# Reading the interface of a minibinder against a Thioclava DUF4174 protein

The starting design was a 94-residue minibinder that sat with its strands and two helices against a DUF4174 domain-containing protein from Thioclava. Nothing was tested at the bench: the structures and all effects on binding are computed predictions.

Target sequence: MEGSMISGMKAGISAAMLCAVGAGVNPAMADESLIEPLVVSRGDLSEYLWTNRVVLIFAPSAQDPDYRVASEMIVERRSGLRERDIVVLAETAPEQGGVLRVKFGVDGFRMLLIGKDGGIKMDEPAPIPAETLFATIDAMPMRQREMGEN

Starting binder: MSEIEFDEEEVTFSTGEDMAEYMKEVKKKVKKLGYELKMELDNEGKIVTVKLYLSKKGKVVKSLTVTYDSDDDDKHYKIFYIFMKELLKEKKKR

The two are predicted to dock like this:
């Protein structure tokens, strides 16, 4: 559920962004919580510590080809993301100068995986395939204990 | 803060869910006693820094900074738990 959609979509700016991109973003009905807008003023991910893994996606626009690849994968593999407690946050408007975009020094497309312990586990300039994302998470000791494997 | 009893419990950390539940309960208990627990997180690569603040009536009364390497997440929340116990050490004035 979702503390994950806490806030991401209540901003009127998010609604405008959804209207601007029928195809490249997941404007489909029940999917609004799959990729949440990264709030411009968000300064850290402490809200998610120990509760969720976070996938951060930065792109130069909602029409970016890499963003389309990543967002399509997120929709297609949503059950695997949910099983691993993954929240997806995306920012596709660099001109807004988002705090985390500046903090991570983003230029172009970037996709990061942040673990439940708050640490950066992956940091790539290209979309991370679902198989790689899941294999990386499933190798973590914390994930293995979640699955019942010590 | 003699009314805070949480750090005497032997919490067994099996997963991050256990730690998340622990944090939730701690926040509830300190809030009932008029305190607020705040957390700030910073990343530098694999190094995580978490700043913990316990405040009462808008004034910080205790703070701690926890820094750990996130290469092995099984050990990090145990370290974090130890520091949380340290932050809450002033719970009983008996």
């Amino acid at each position: 559920m979702e503390g994950s959609m806490i806030s991401g979509m209540k901003a009127g700016i998010s609604a405008a962004m959804l209207c601007a991109v029928g195809a490249g973003v997941n404007p489909a009905m029940a999917d609004e919580s799959l990729i949440e807008p990264l709030v411009v003023s968000r300064g850290d991910l402490s809200e998610y510590l120990w509760t969720n893994r976070v996938v951060l996606i930065f792109a130069p626009s909602a029409q970016d080809p890499d963003y389309r690849v990543a967002s399509e994968m997120i929709v297609e593999r949503r059950s695997g993301l949910r099983e691993r407690d993954i929240v997806v946050l995306a920012e596709t408007a660099p001109e807004q100068g988002g705090v985390l975009r500046v903090k991570f020094g983003v230029d172009g497309f970037r996709m990061l995986l942040i673990g439940k312990d708050g640490g950066i586990k992956m940091d790539e300039p290209a979309p991370i395939p679902a198989e790689t994302l899941f294999a990386t998470i499933d190798a973590m000791p914390m994930r293995q204990r979640e699955m019942g494997e010590n | 803060m003699s009314e805070i009893e949480f750090d005497e419990e032997e919490v067994t950390f099996s997963t991050g869910e256990d730690m998340a539940e622990y944090m939730k309960e701690v926040k509830k208990k300190v809030k009932k006693l008029g305190y607020e627990l705040k957390m700030e997180l910073d990343n530098e690569g694999k190094i995580v820094t978490v700043k913990l603040y316990l405040s009462k009536k808008g004034k910080v009364v205790k703070s701690l900074t926890v820094t750990y390497d996130s290469d092995d997440d099984d050990k990090h929340y145990k370290i974090f738990y130890i520091f949380m116990k340290e932050l809450l050490k002033e719970k009983k004035k008996r």

The binder's Met19, Ala20, Tyr77 and Phe80 gathered around target Trp50. In its first strand, Met39 and Leu41 lay along the target stretch from Asp44 to Leu49, and Asp42 paired with target Lys103. Binder Asn43, Val48 and Tyr68 met the target loop from Asp117 to Ile120, while binder Asp73 and Asp74 faced the target helix carrying Met142 and Arg145.

## The first strand and the patch around target Trp50

The first mutant was p.Met39His, and the predicted verdict on binding was that it worsened. In the binder's first strand, Met39 had rested against target Ser46 with a backbone hydrogen bond. Histidine kept both, added a bond to the Ser46 backbone and reached target Leu49. However, binder Leu41 lost its backbone bond to target Asp44, and binder Phe80 left Leu49. The rigid ring may have gained its contacts at its neighbours' expense.

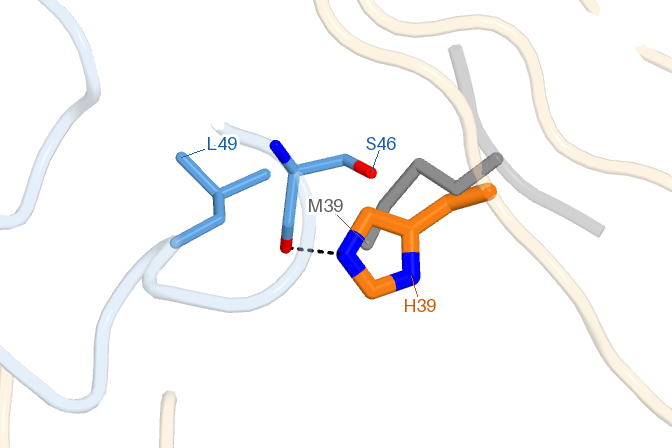
The p.Met39His change beside target Ser46 and Leu49, with the old side chain gray, the new one orange and target residues blue. The close-ups each come from a single predicted structure, whose polar contacts are dashed; some don't hold up in repeat predictions, and the text doesn't count them.

Relative to the best design so far, still the starting one, p.Phe80Leu seemed to disfavor complex formation in the model. From the binder's second helix, Phe80 had covered target Leu49 and Trp50, whereas leucine reached only Trp50. The salt bridge from binder Asp74 to target Arg145 also disappeared. A broad aromatic face probably spans this hydrophobic patch better.

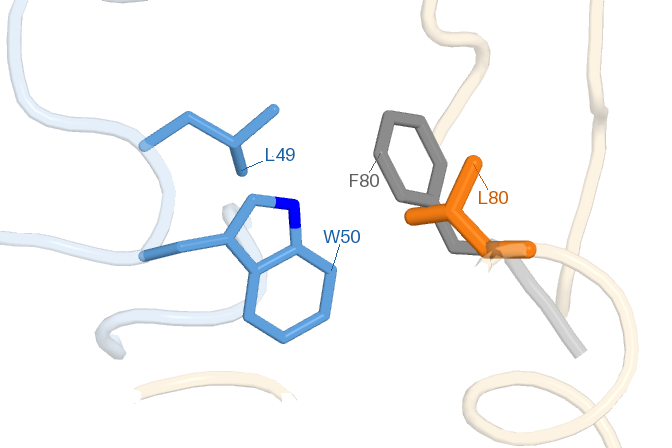
The p.Phe80Leu change with target Leu49 and Trp50.

What p.Ala20Leu/p.Leu41Asp did to predicted binding was weaken it severely. Binder Ala20, in the first helix, had touched target Trp50, and binder Leu41 had nestled against target Asp44, Ser46 and Leu49. The mutant could not be placed reliably, leaving no new contacts to read. Aspartate would put a negative charge near Asp44, and leucine could crowd Trp50, but either change might have been responsible.

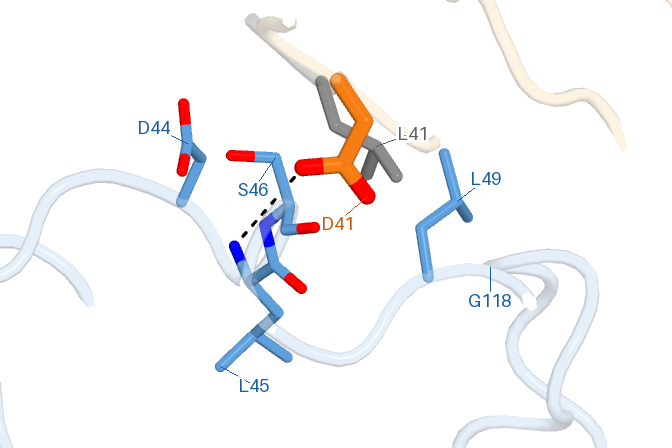
The p.Leu41Asp change among target Asp44, Leu45, Ser46, Leu49 and Gly118.

## The face against the target's Asp117 loop

After p.Val48Tyr, the binder was expected to bind far more loosely. Val48, in its second strand, had sat directly against target Gly118, and with tyrosine no trustworthy arrangement emerged. Glycine lets a partner come right up to the backbone, so there was plausibly no room for a large ring.

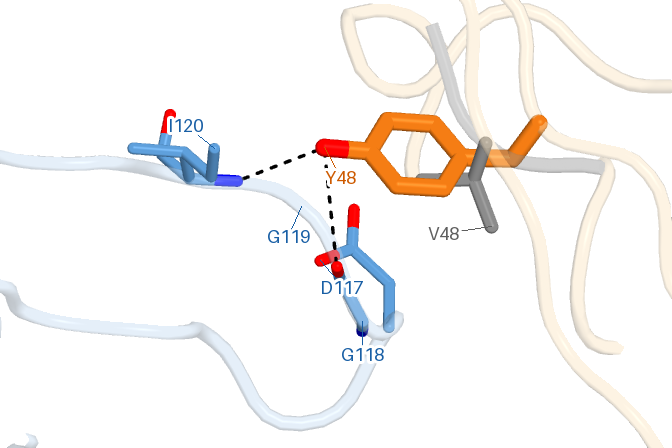
The p.Val48Tyr change facing target Asp117, Gly118, Gly119 and Ile120.

For p.Gly45Ala/p.His76Phe, the computed verdict was poorer binding. Binder residue 45, in a loop, only grazed target Ile120 before and after. In the second helix, His76 had just brushed target Trp50 and Asp117, while phenylalanine pressed against both, as well as target Leu49, Lys116 and Met142. Binder Phe80 meanwhile lost Leu49. The extra contact brought no net benefit, though this pair could not show which change cost more.

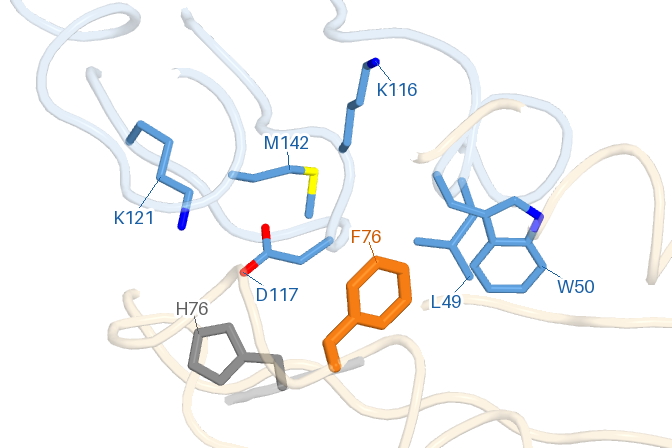
The p.His76Phe change amid target Leu49, Trp50, Lys116, Asp117, Lys121 and Met142.

Compared with the best design so far, p.Val48Lys appeared to strongly disfavor the modelled complex. The valine's contact with target Gly118 gave way to no dependable binding mode, even with acidic target Asp117 nearby. Since tyrosine and lysine differ chemically but both outreach valine, limited space was the simplest explanation.

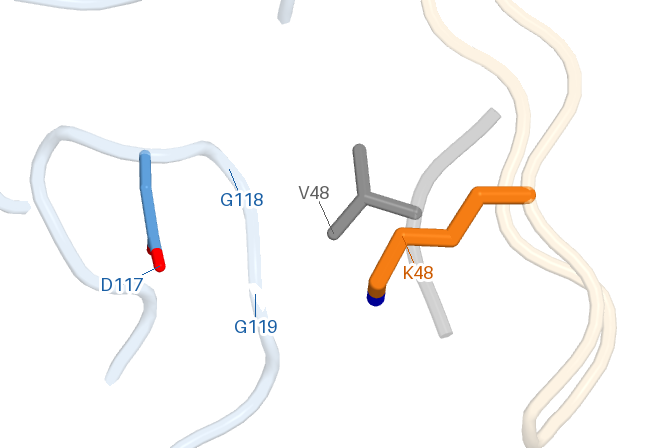
The p.Val48Lys change next to target Asp117, Gly118 and Gly119.

The predicted effect of p.Met39Ile/p.Leu41Lys was to weaken binding drastically. Both original residues had held the binder's first strand against target Ser46, and the mutant's position was too uncertain to interpret. Charges of either sign at binder position 41 had now accompanied a collapse, suggesting a need for a nonpolar side chain, although neither was tested alone.

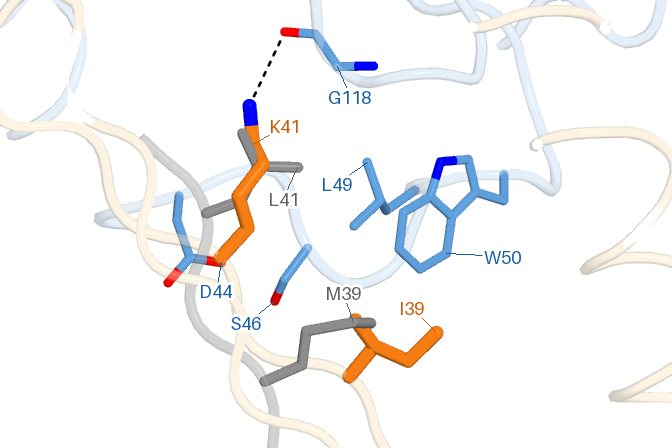
The p.Met39Ile/p.Leu41Lys changes near target Asp44, Ser46, Leu49, Trp50 and Gly118.

With p.Glu40Gln/p.Asp73Leu, the binder was predicted to hold on more loosely. Binder residue 40, in the first strand, stayed at the fringe of target Asp44 and Ser46. Asp73, in the second helix, had contacted target Asp117 and Met142 and hydrogen-bonded to the Met142 backbone. Leucine retained only nonpolar contact with Met142. Losing that bond was the likelier cause, though the changes were not separated.

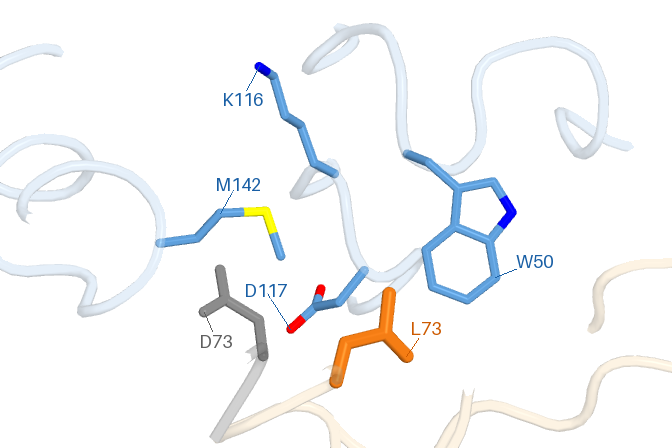
The p.Asp73Leu change with target Trp50, Lys116, Asp117 and Met142, the old binder overlaid on the new pose.

The call on p.Tyr68Gln/p.His76Asp was again worse predicted binding. Tyr68, in the binder's third strand, had leaned on target Asp117 and bonded to its backbone, whereas glutamine hardly reached it. Binder Asp76 made no lasting contact, the whole binder shifted, and its Phe80 lost target Leu49. Removing the tyrosine anchor or bringing a negative charge near Asp117 could each account for this.

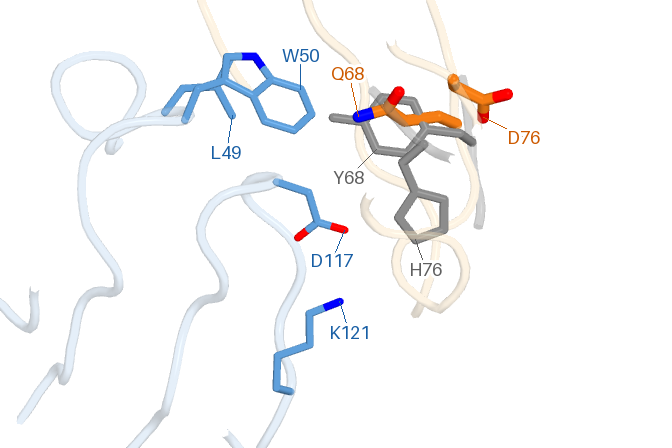
The p.Tyr68Gln/p.His76Asp changes around target Leu49, Trp50, Asp117 and Lys121.

## The edges of the interface and target Arg145

Against the best design so far, still unmodified, p.Glu40His seemed to leave predicted complex formation about the same. Like glutamate, histidine only skimmed target Asp44 and Ser46. Some contacts elsewhere dropped out, including the backbone bond from binder Leu41 to target Asp44, without evident cost. This side chain apparently contributed little.

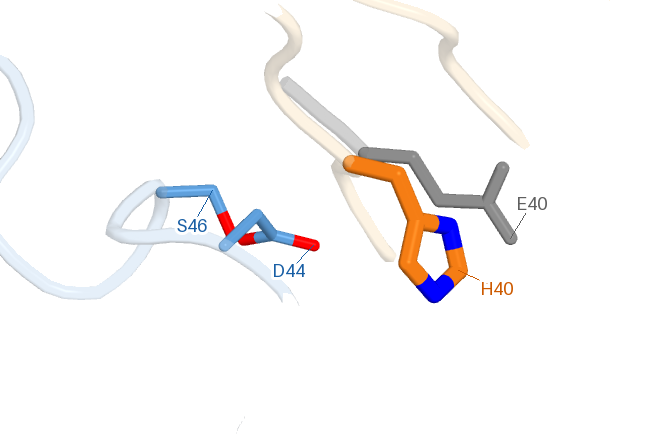
The p.Glu40His change beside target Asp44 and Ser46.

What p.Glu17Leu/p.Tyr77Phe did to computed binding was leave it roughly as it was. Leucine in the binder's first helix removed a like-charge approach to target Asp85 and lightly touched target Trp50. Phenylalanine in the second helix kept the tyrosine's contacts with target Trp50 and Met142 but lost target Arg145, hydrogen bond included. Either both changes were minor or they cancelled, and neither was kept.

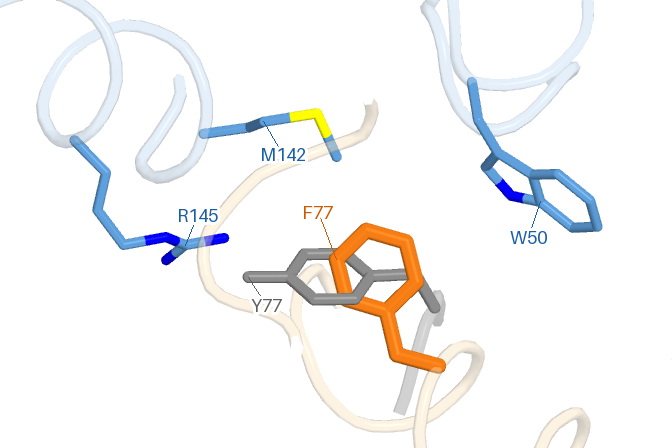
The p.Tyr77Phe change with target Trp50, Met142 and Arg145.

After p.Ser14Arg, the binder likely bound tighter, according to the model. This binder loop position kept its backbone hydrogen bond to target Arg145, and the long, positive side chain added a salt bridge to target Glu149. Binder Met23, Met39 and His76 also picked up contacts with target Trp50, so the gain may have gone beyond the charge pair. This became the best design so far.

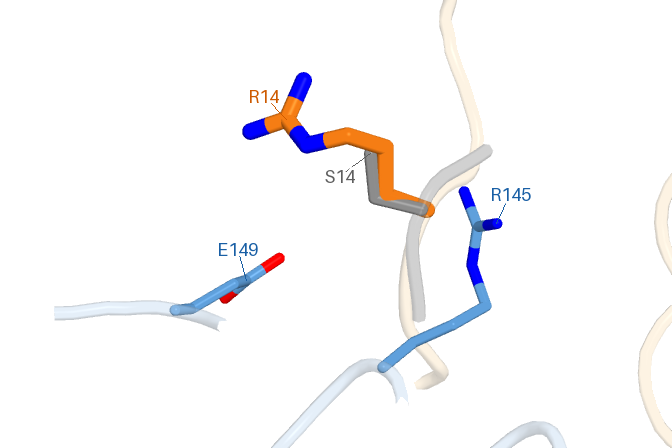
The p.Ser14Arg change alongside target Arg145 and Glu149.

## The second helix and the binder's loops

On that Arg14 background, the predicted verdict for p.Tyr77Leu was improved binding. Tyrosine had pressed against target Trp50 and Met142, and leucine touched them only lightly. Elsewhere, binder Gly45 formed a backbone-to-backbone hydrogen bond with target Ile120, binder Thr15 met target Met142, and binder Arg14 bonded to the backbone of target Arg145, while binder Ser70 and Asp73 lost contacts. Shedding the ring, which phenylalanine had retained, perhaps let the binder settle differently. The change was carried forward.

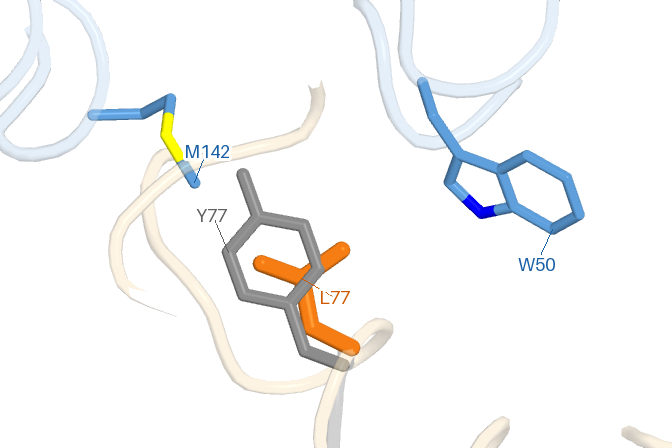
The p.Tyr77Leu change near target Trp50 and Met142.

Relative to that new best design, p.Gly45Ala looked unfavorable for the computed complex. The binder loop's backbone bond to target Ile120 faded to a glancing contact. Alanine here had also featured in a poorer mutant before that bond appeared, so the loop may more generally need glycine's freedom to bend.

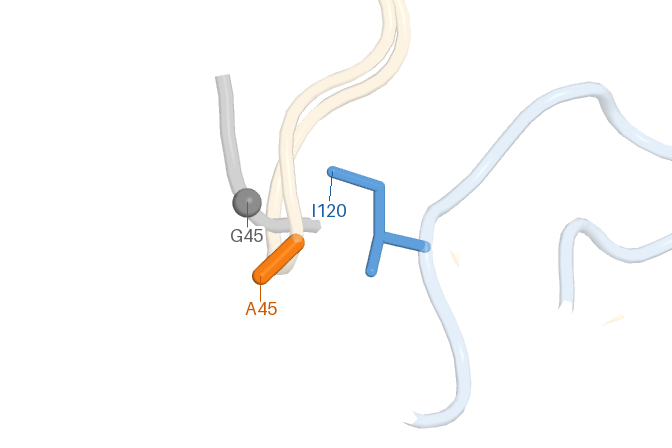
The p.Gly45Ala change next to target Ile120.

What p.His76Ala/p.Phe83Lys did to predicted binding was strengthen it. Binder His76 had by then rested against target Asp117, and alanine withdrew to faint contact with it and target Trp50. Binder residue 83, further along the helix, had no steady target contact in either form. Binder Ala20 gained target Thr51, binder Val50 gained target Leu49, and binder Ser70 recovered its backbone bond to target Lys121, although a few other contacts lapsed.

A small, neutral residue at 76 would fit the earlier results with phenylalanine and aspartate, but every test there involved a second change. Both changes joined the best design so far.

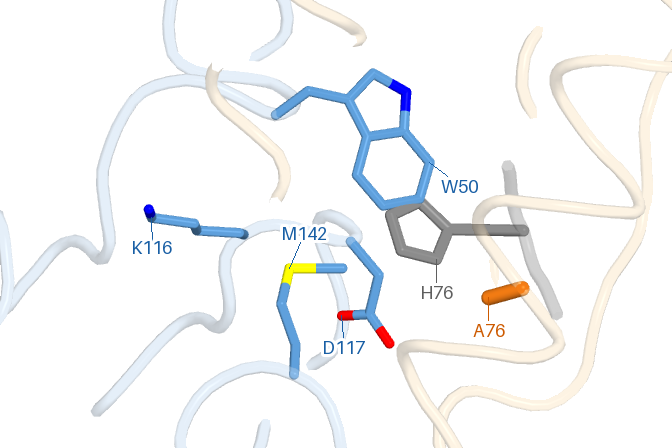
The p.His76Ala change among target Trp50, Lys116, Asp117 and Met142.

After p.Arg14Asp/p.Glu17Asp, the binder was expected to bind much as before. Binder Arg14 had been lying against target Glu149, no longer in a salt bridge, and aspartate merely brushed target Arg145. Binder Asp17 remained near the like charge of target Asp85 but gained a salt bridge to target Lys116, possibly offsetting a loss at 14. The pair was not kept.

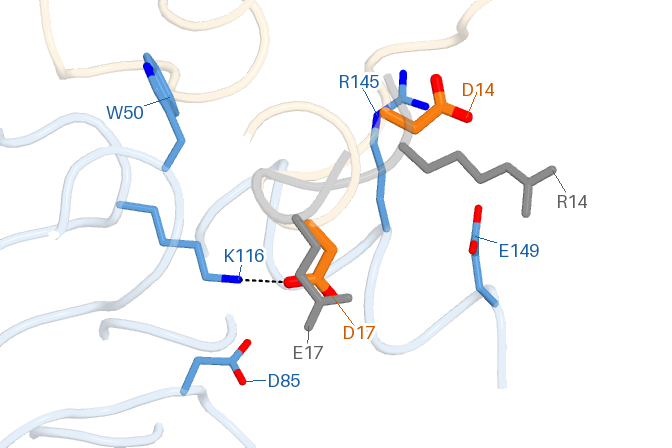
The p.Arg14Asp/p.Glu17Asp changes with target Trp50, Asp85, Lys116, Arg145 and Glu149.

## What this target wants from a binder

The best design overall carried p.Ser14Arg/p.His76Ala/p.Tyr77Leu/p.Phe83Lys. Its predicted binding was far better than that of the starting design, and its interface was modelled with confidence.

Final binder: MSEIEFDEEEVTFRTGEDMAEYMKEVKKKVKKLGYELKMELDNEGKIVTVKLYLSKKGKVVKSLTVTYDSDDDDKALKIFYIKMKELLKEKKKR

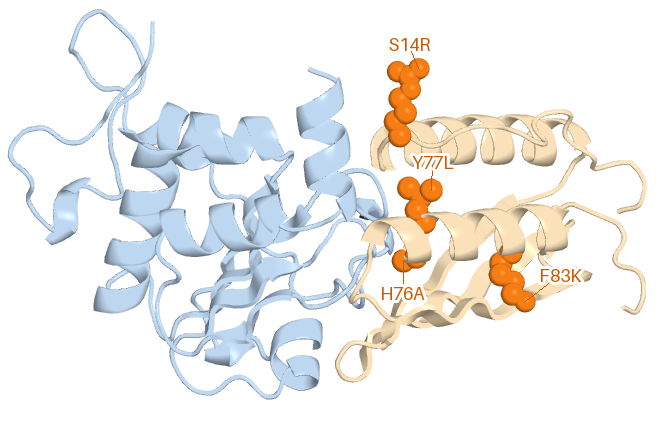
The whole final complex, with the target pale blue, the binder pale orange and side chains that differ from the start as orange spheres.

The predictions favored a hydrophobic cover over target Leu49 and Trp50, supplied by binder Met19, Met39, Leu41, Val50, Tyr68, Leu77 and Phe80. Within it, position 80 preferred the aromatic ring and position 77 the smaller leucine. Facing the target's Asp117 to Ile120 loop, they favored compact residues: valine at binder position 48, glycine at 45 and, less certainly, alanine at 76.

Polar anchors surrounded that core. Binder Asn43, Tyr68 and Asp73 bonded to the target backbone at Gly118, Asp117 and Met142, respectively. Binder Asp42 and Asp74 paired with target Lys103 and Arg145, though neither was varied. Arginine did better than serine at binder position 14, near target Glu149, but was replaceable when position 17 changed too.

The clearest thing to avoid in these predictions was a long or bulky side chain at binder position 48. Histidine at 39 was also disfavored, as were, in paired changes, a charge at 41 and the loss of Tyr68 or Asp73. Added contact at a single position was a poor guide to predicted binding, so judge each change by what happens across the whole interface.